# Designing a Minibinder Against a Mycobacterial Molybdenum Cofactor Biosynthesis Protein

The target is a molybdenum cofactor biosynthesis protein from Mycobacteriales.

Target sequence: MADHPIRIVQFLVSPAHAYFGRPKDGPAEVPTELPARIECVAGKGIRGDRFFNVRAHTEAAVTFLAAEAWDDACLQAGATAAVELARRNIVVRGVELDRLRGEDFTLSTGAGSVVFRGGRPAHPCAWMDTMIAPGMRKALVGRGGIRAGVLAGGVLGLGDAILSCDVPLDASRAAEPVMRAQPLG

Starting binder: LGFTFEEAAQDEQLFDMATAELERVLEEAGDGKINLTPEEIEFYEQMAAYTKAEGELTLYRLVMEVLRRA

Backbone model:
């Protein structure tokens, strides 16, 4: 078990999917919030979010993205774009996020603690090119973030946080892609 | 749905659309049989293999239930 100082830079919560249509037709007009706090519920996800309490998403109800991956992808694509266009629930800085596939980890903030189980990668979608710039999807390959389930619920707030997990992580590699999925365990 | 499972496995929004369709199919069928075309069976077989490989076992079991009722 190791503790990693990180920052949580953004939460995004929306009851509806903006990108279920065709990219050429533009995103759906859906309510979207960037709250200062979120409530995570064990076995369900983030209260108020489109993945919350959906049986099929039990192990993938929360989506994460590394801010470093977003920043570097924008640089590669020659673009400037707000990270909320990725529509990930939790954007973090200071951790090799994509290494947390299959790993349990705890986020602790001043508002409380939540235990997650890291799941499959959250692959970049075609909307990244349409909403931001050509080349954006390609630039995010291997670093589009991860999906996760909630093992123990709580409230999280923005800013300084501690990520606790059993695997070694190197903050200097937070933007490095993981170019191959783990084999079946 | 208008895409293959190979496409959905590499595009998170297509994957989420496939998952929503799976939920709809199970809800409409209740406890009954599910009519699937050969193309839909292949899609769900690929989805089952992928979710098992990725350790997403709750979704895997739901996909296998659809296949069992087909």
């Amino acid at each position: 078990m190791a503790d990693h100082p990180i920052r949580i830079v953004q939460f995004l919560v929306s009851p509806a999917h903006a990108y279920f249509g065709r990219p050429k037709d533009g995103p759906a007009e859906v309510p979207t919030e960037l709250p200062a706090r979120i409530e995570c519920v064990a076995g369900k996800g983030i209260r108020g979010d489109r993945f919350f309490n959906v049986r099929a998403h039990t192990e993938a109800a929360v989506t994460f993205l590394a801010a470093e991956a977003w920043d570097d992808a924008c640089l590669q694509a020659g673009a400037t774009a707000a990270v909320e266009l990725a529509r990930r629930n939790i954007v973090v800085r200071g951790v090799e996020l994509d290494r947390l596939r299959g790993e349990d980890f705890t986020l602790s903030t001043g508002a409380g603690s939540v235990v997650f189980r890291g799941g499959r990668p959250a692959h970049p979608c075609a909307w990244m090119d349409t909403m931001i710039a050509p080349g954006m999807r390609k630039a995010l390959v291997g670093r589009g973030g991860i999906r996760a389930g909630v093992l123990a619920g709580g409230v999280l707030g923005l800013g300084d946080a501690i990520l606790s997990c059993d695997v070694p992580l190197d903050a200097s590699r937070a933007a490095e892609p993981v170019m191959r999925a783990q084999p079946l365990g | 749905l208008g895409f293959t499972f190979e496409e959905a496995a590499q595009d998170e929004q297509l994957f989420d659309m496939a998952t929503a369709e799976l939920e709809r199919v199970l809800e409409e069928a209740g406890d009954g049989k599910i009519n699937l075309t050969p193309e839909e069976i292949e899609f769900y077989e690929q989805m089952a293999a992928y979710t098992k490989a990725e350790g997403e076992l709750t979704l895997y079991r739901l996909v296998m239930e659809v296949l069992r009722r087909a």

Every structure and every outcome below is computed, not measured: the effects are read from predicted models, judged at the binding interface.

## Phe15 to Val

Problem: Phe15 sits on the binder's second helix and packs against the target's Arg120. This mutant swaps it for valine, which is also greasy but smaller and not aromatic. Does the binder become less sticky toward the target?

Solution: Yes, much less sticky, according to the prediction. The model no longer places residue 15 with confidence, so there are no new contacts to read. A likely reason is that valine is too small to cover Arg120 as the flat phenylalanine ring does. The parent sequence stays as it was.

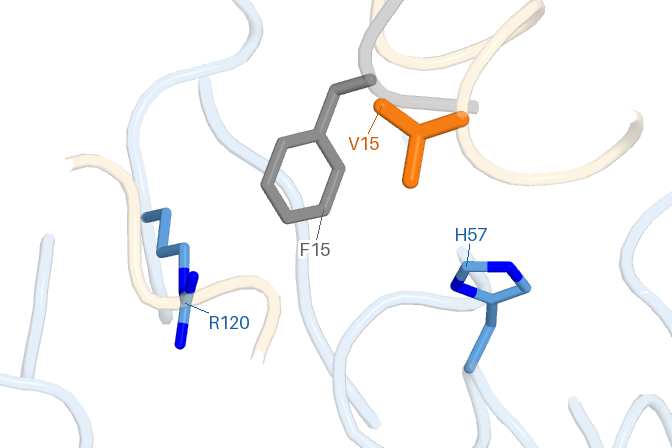
Close-up of the binder's Phe15 to Val swap, with the old side chain in gray, the new one in orange, and the target's His57 and Arg120 in blue. Here and below, any dashes link polar atoms that lie close in one sampled model; a bond that most other predictions lack is treated as absent in the text.

## Phe15 to Glu with Leu57 to Thr

Problem: The same phenylalanine, packed on the target's Arg120, now becomes a negatively charged glutamate. In the same mutant, Leu57 on helix 4, which only just reaches the target's Glu59, becomes threonine. What is the binding consequence?

Solution: Decline, and a large one in the prediction. Glu15 does form a salt bridge with the target's Arg120 and still packs on it. But the binder's Glu12 gives up its own salt bridge to Arg120 and turns to Arg88, and its packing on Arg147 goes too. Perhaps the two acids compete for one arginine, though the paired swaps can't be separated. The parent sequence is unchanged.

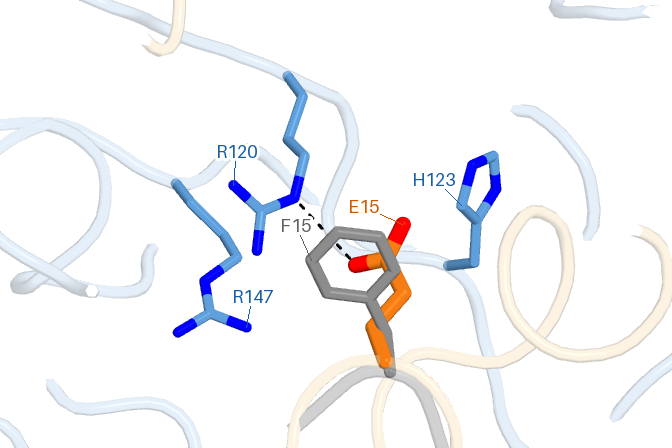
Close-up of the binder's Phe15 to Glu swap beside the target's Arg120, His123 and Arg147.

## Glu54 to Ala with Glu56 to Leu

Problem: Glu54, on helix 3, forms a salt bridge with the target's Arg101 and packs on Arg120. Glu56, in the loop that follows, pairs with Arg120 and packs on it as well. This mutant replaces both acids with uncharged residues, alanine and leucine. Is it a stronger binder than the parent sequence, or a weaker one?

Solution: A far weaker one, by prediction. Neither new residue is modelled confidently at the interface. The probable cause is lost charge: alanine and leucine can't form salt bridges with arginines. Because the swaps came together, the share owed to each is unknown. The parent sequence carries on.

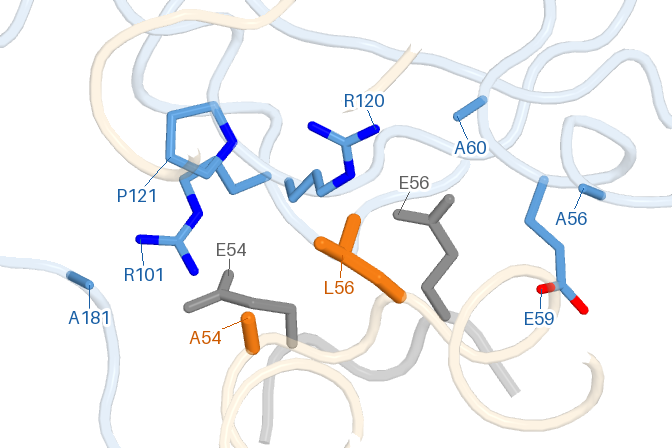
Close-up of the binder's Glu54 to Ala and Glu56 to Leu swaps, laid onto the parent's pose, near the target's Arg101 and Arg120.

## Glu12 to Pro with Ala53 to Gly

Problem: Glu12, on helix 2, is a busy residue. It forms salt bridges with the target's Arg120 and Arg147, packs on Ala122, His123 and Arg147, and shares a backbone-to-backbone hydrogen bond with His123. Ala53, on helix 3, packs on the target's Leu184. The swaps are to proline and glycine. In what direction, if any, do they move binding?

Solution: Sharply downward, the model predicts, with no reliable placement for either new residue. Proline has no charge to offer the two arginines, which may explain much of the loss, but glycine's part can't be ruled out. Neither swap is kept.

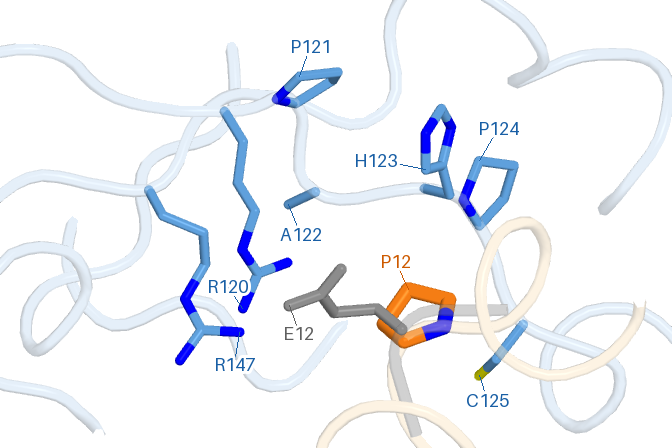
Close-up of the binder's Glu12 to Pro swap, laid onto the parent's pose, with the target's Arg120, His123 and Arg147 among the residues drawn.

## Gln10 to Ser with Gln13 to Leu

Problem: Gln10, at helix 1, makes a hydrogen bond to the target's Arg137 through its backbone. Gln13, on helix 2, packs on the target's Tyr19, Cys125 and Trp127. The mutant carries serine at 10 and leucine at 13. Does the binder become less sticky?

Solution: Yes, far less sticky in the prediction, and the model loses confidence in where both residues sit. One possibility is that leucine, with no polar group, suits position 13 poorly. The serine came along with it, so that remains a guess. The parent sequence holds.

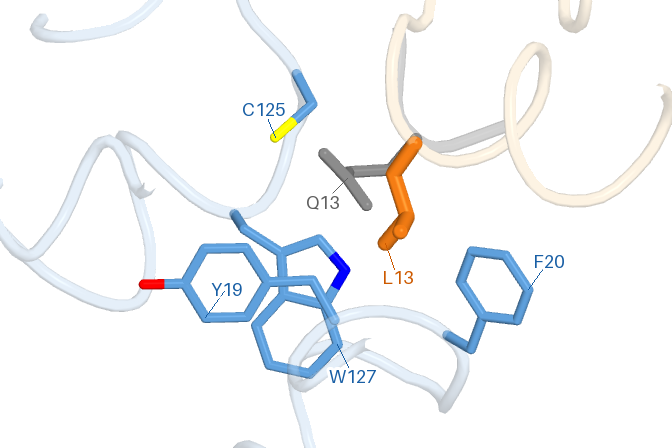
Close-up of the binder's Gln13 to Leu swap, laid onto the parent's pose, near the target's Tyr19, Phe20, Cys125 and Trp127.

## Glu23 to Tyr with Ala53 to Val

Problem: Glu23, on helix 2, packs on the target's Ala56, and its side chain hydrogen-bonds to that residue's backbone. Ala53 packs on the target's Leu184. Here they become tyrosine and valine. How would you describe the binding consequence?

Solution: Decline, plain but not among the steepest predicted. Tyr23 leaves Ala56 and packs on the target's Val54 instead, while Val53 loses Leu184 and comes only marginally near Arg180. Tyrosine may simply be too bulky to settle on Ala56, though valine could share the blame. The parent sequence remains in place.

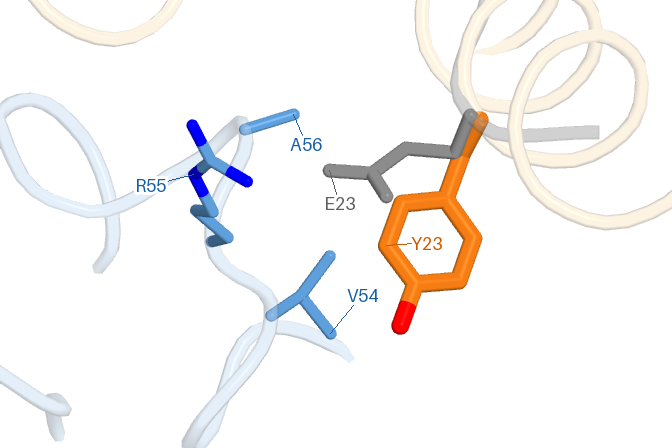
Close-up of the binder's Glu23 to Tyr swap near the target's Val54, Arg55 and Ala56.

## Gln13 to Glu

Problem: Gln13 returns, still packed on the target's Tyr19, Cys125 and Trp127. This time the swap is to glutamate, nearly the same size but negatively charged. Is the mutant a stronger binder than the parent sequence, or a weaker one?

Solution: A much stronger one, as predicted. Glu13 keeps its packing on Tyr19 and Cys125 but drops the contact with Trp127. Nothing in that list explains so large a gain, since no new contact appears. The swap is carried forward, and the parent sequence now has Glu13.

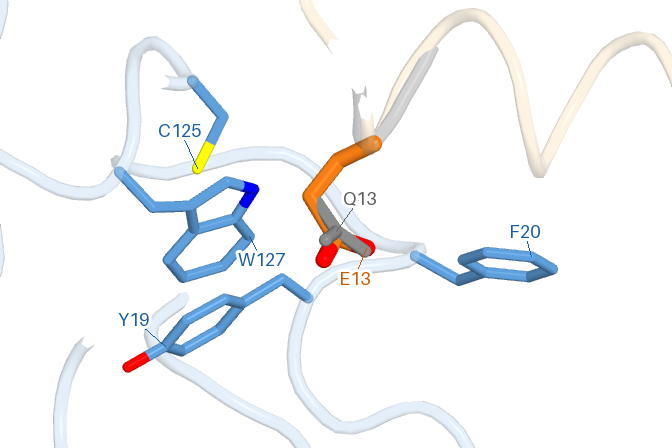
Close-up of the binder's Gln13 to Glu swap near the target's Tyr19, Phe20, Cys125 and Trp127.

## Glu12 to Asp

Problem: In the new parent, Glu12 still pairs with the target's Arg120 and Arg147, packs on Ala122 and His123, and keeps its backbone-to-backbone hydrogen bond with His123. Aspartate has the same charge on a shorter side chain. In what direction, if any, does binding move?

Solution: No real direction; predicted binding stays about level. Asp12 keeps all of those contacts and also packs on Arg147, while the neighboring Asp16 gains a salt bridge with Arg120. Keeping the negative charge is probably what matters here. The swap is not adopted, so the parent sequence still has Glu12.

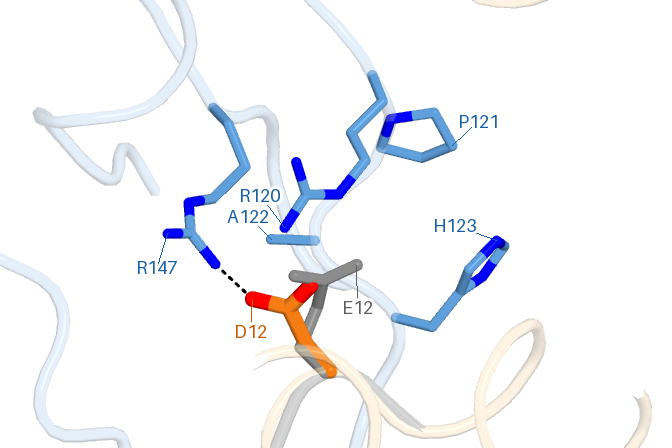
Close-up of the binder's Glu12 to Asp swap near the target's Arg120, Ala122, His123 and Arg147.

## Glu12 to Asp with Glu23 to Met

Problem: The aspartate at 12 is tried again, replacing a glutamate with the same salt bridges and packing as before. Now it comes with a second swap: Glu23, which packs on the target's Ala56 and hydrogen-bonds to its backbone, becomes methionine. Does this make the binder less sticky?

Solution: No, it becomes stickier, by a clear predicted margin. Asp12 holds its salt bridges, and Asp16 again reaches Arg120. Met23 gives up the hydrogen bond but still packs on Ala56. Since aspartate alone made little difference, the gain seems to depend on methionine, whose greasy, flexible side chain may suit Ala56. Methionine was not tested alone. Both swaps join the parent sequence.

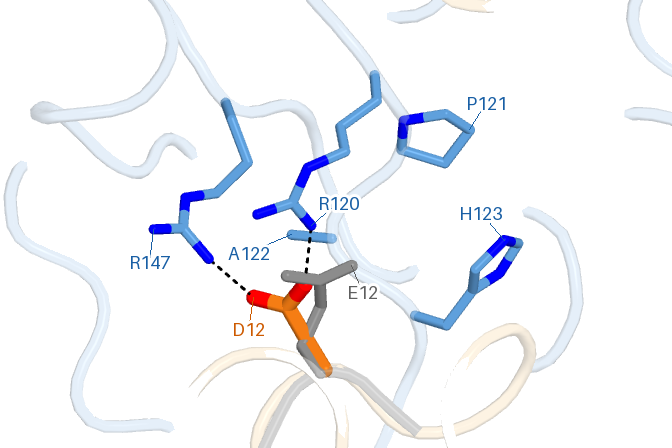
Close-up of the binder's Glu12 to Asp swap, from the mutant that also carries Glu23 to Met, near the target's Arg120, His123 and Arg147.

## Met17 to Trp with Thr58 to Tyr

Problem: Met17, on helix 2, packs on the target's Phe20. Thr58, on helix 4, packs on the target's Arg55 and Thr58 and hydrogen-bonds to Glu59 through both its backbone and its side chain. Both become large aromatics. What is the consequence?

Solution: Decline, and a severe one in the prediction. Trp17 actually spreads its packing over the target's Phe20, Gly21 and Arg22. Tyr58 keeps Arg55 and the backbone hydrogen bond, but loses the side-chain hydrogen bond to Glu59 and the contact with the target's Thr58. Tyrosine's bulk may be the trouble, but the pair can't be untangled. The parent sequence stays.

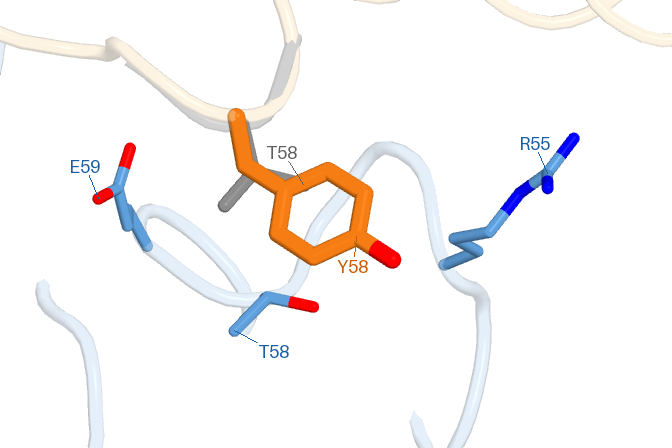
Close-up of the binder's Thr58 to Tyr swap near the target's Arg55, Thr58 and Glu59.

## Leu57 to Met

Problem: Leu57, on helix 4, lies at the fringe of the interface, with only a faint contact to the target's Glu59. Methionine is similarly greasy and similar in size. Is this mutant stronger than the parent sequence, or weaker?

Solution: Neither; it is predicted to bind about equally well. Met57 has the same faint contact with Glu59. A residue that touches so little probably has little to lose in a conservative swap. Leucine is retained.

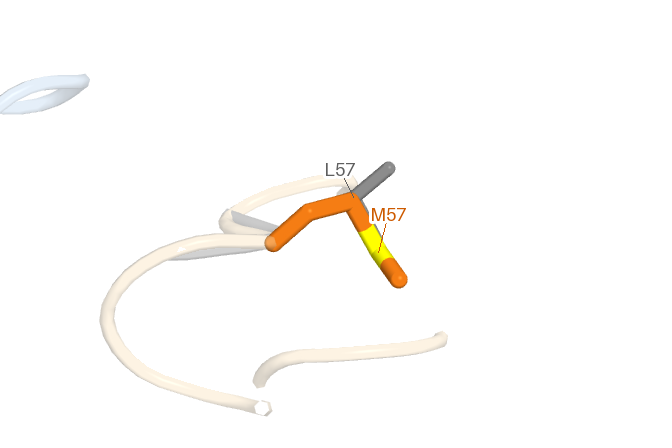
Close-up of the binder's Leu57 to Met swap, where no target residue is close enough to be drawn.

## Ala20 to Tyr

Problem: Ala20, on helix 2, is a small residue packed on the target's Phe20. Tyrosine adds a large ring and a polar hydroxyl. In what direction would this swap move binding?

Solution: Downward, plainly though not drastically, in the prediction. Tyr20 gains hydrogen bonds to the target's His17 and His57 and packs on both, but its contact with Phe20 is gone. Elsewhere, the binder's Asp16 also stops packing on Phe20, and Leu62 loses Arg55. The big ring probably disturbs its neighbors more than its new contacts repay. Alanine stays in the parent sequence.

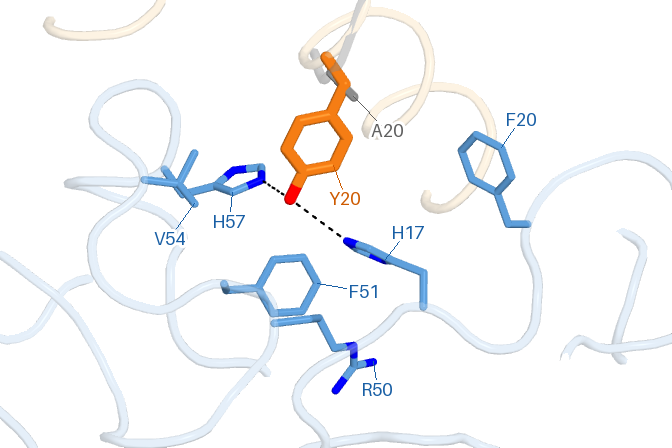
Close-up of the binder's Ala20 to Tyr swap, with the target's His17, Phe20 and His57 among the residues drawn.

## Asp16 to Gln

Problem: Asp16, on helix 2, packs on the target's Phe20 and Phe51 and now forms salt bridges with both Arg120 and Arg147. Glutamine is polar but uncharged. Does the binder become less sticky?

Solution: Yes, dramatically less in the prediction. Gln16 hydrogen-bonds to the target's His17 and packs on Phe51 and Arg147, but both salt bridges vanish, as does the packing on Phe20. The likely reason is the missing negative charge between two arginines. The parent sequence keeps its aspartate.

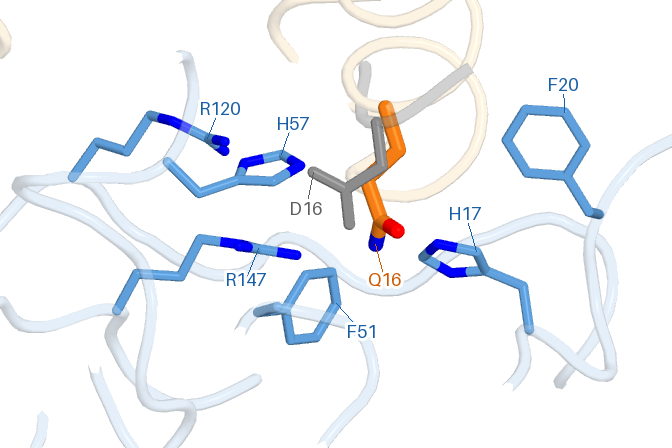
Close-up of the binder's Asp16 to Gln swap, with the target's His17, Phe51, Arg120 and Arg147 among the residues drawn.

## Thr19 to Val

Problem: Thr19, on helix 2, packs on the target's His57. Valine has nearly the same shape but swaps the hydroxyl for a methyl group. What is the binding consequence?

Solution: None, or close to it, by prediction. Val19 packs on His57 just as threonine did. Threonine's hydroxyl made no listed contact with the target, so losing it probably costs little. The parent sequence is unchanged.

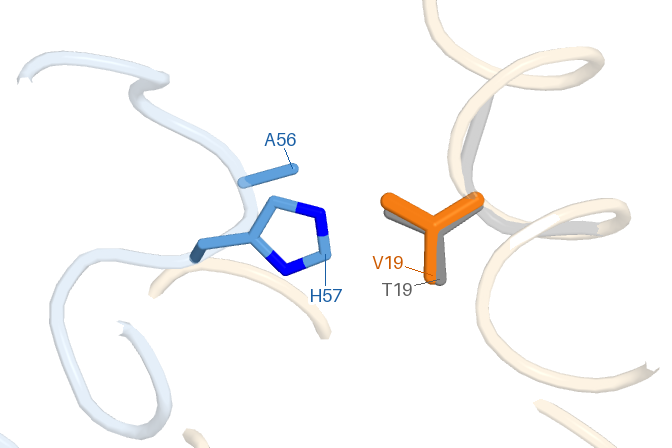
Close-up of the binder's Thr19 to Val swap near the target's Ala56 and His57.

## Met17 to Arg

Problem: Met17, packed on the target's Phe20, is swapped for arginine, which is long and positively charged. Is the result a stronger binder than the parent sequence, or a weaker one?

Solution: Neither; the two are predicted to be roughly equivalent. Arg17 still packs on Phe20, and its side chain adds a hydrogen bond to that residue's backbone. Both side chains are long enough to cover Phe20, which may be why the exchange is even. Methionine stays.

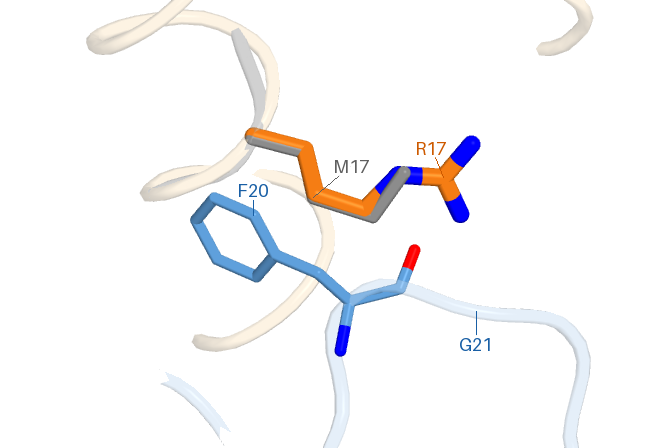
Close-up of the binder's Met17 to Arg swap near the target's Phe20 and Gly21.

## The overall best design

The best design is the parent sequence that came out of the Glu12 to Asp and Glu23 to Met mutant, which already had Glu13. It is predicted to bind far better than the starting binder, with a confidently modelled interface.

Final binder: LGFTFEEAAQDDELFDMATAELMRVLEEAGDGKINLTPEEIEFYEQMAAYTKAEGELTLYRLVMEVLRRA

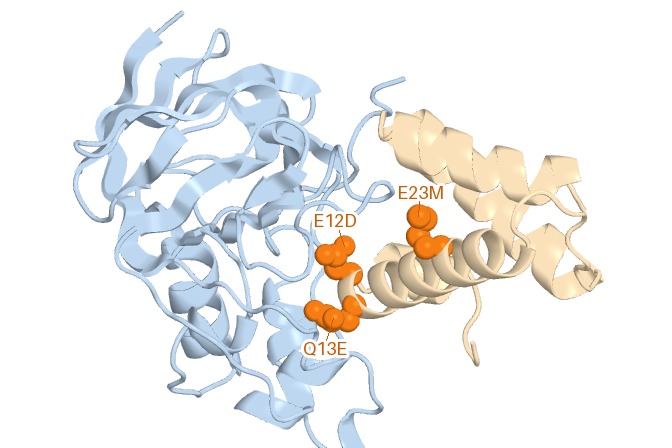
The whole final complex, with the target in pale blue, the binder in pale orange, and the side chains that differ from the starting binder as orange spheres.

## What this target wants from a binder

The predictions favor negative charge facing the target's arginines. Binder positions 12 and 16 meet Arg120 and Arg147. Position 12 accepts either aspartate or glutamate, while position 16 loses heavily when its charge is removed. Glutamates at 54 and 56 face Arg101 and Arg120 and look worth keeping, though they were only removed together.

Charge does not belong everywhere, however. Position 15 favors phenylalanine against Arg120: valine does much worse, and so does glutamate, though that was tested alongside another swap. Position 13 strongly favors glutamate over glutamine, for reasons the contacts don't reveal.

Along the same helix, size matters. Position 20 favors a small alanine beside the target's Phe20. Position 23 seems to favor methionine on Ala56, while tyrosine fared worse there in a paired mutant. At position 58, threonine's contacts with Glu59 are a reason to keep it, though the case against tyrosine is clouded by the tryptophan that came with it.

Some positions are forgiving: 17 takes methionine or arginine, 19 takes threonine or valine, and 57 takes leucine or methionine. What to avoid, then, is neutralizing the acids that face arginines, shrinking Phe15, or crowding position 20 with a large ring. New contacts alone are a poor guide, since several mutants gained some and were still predicted to bind worse.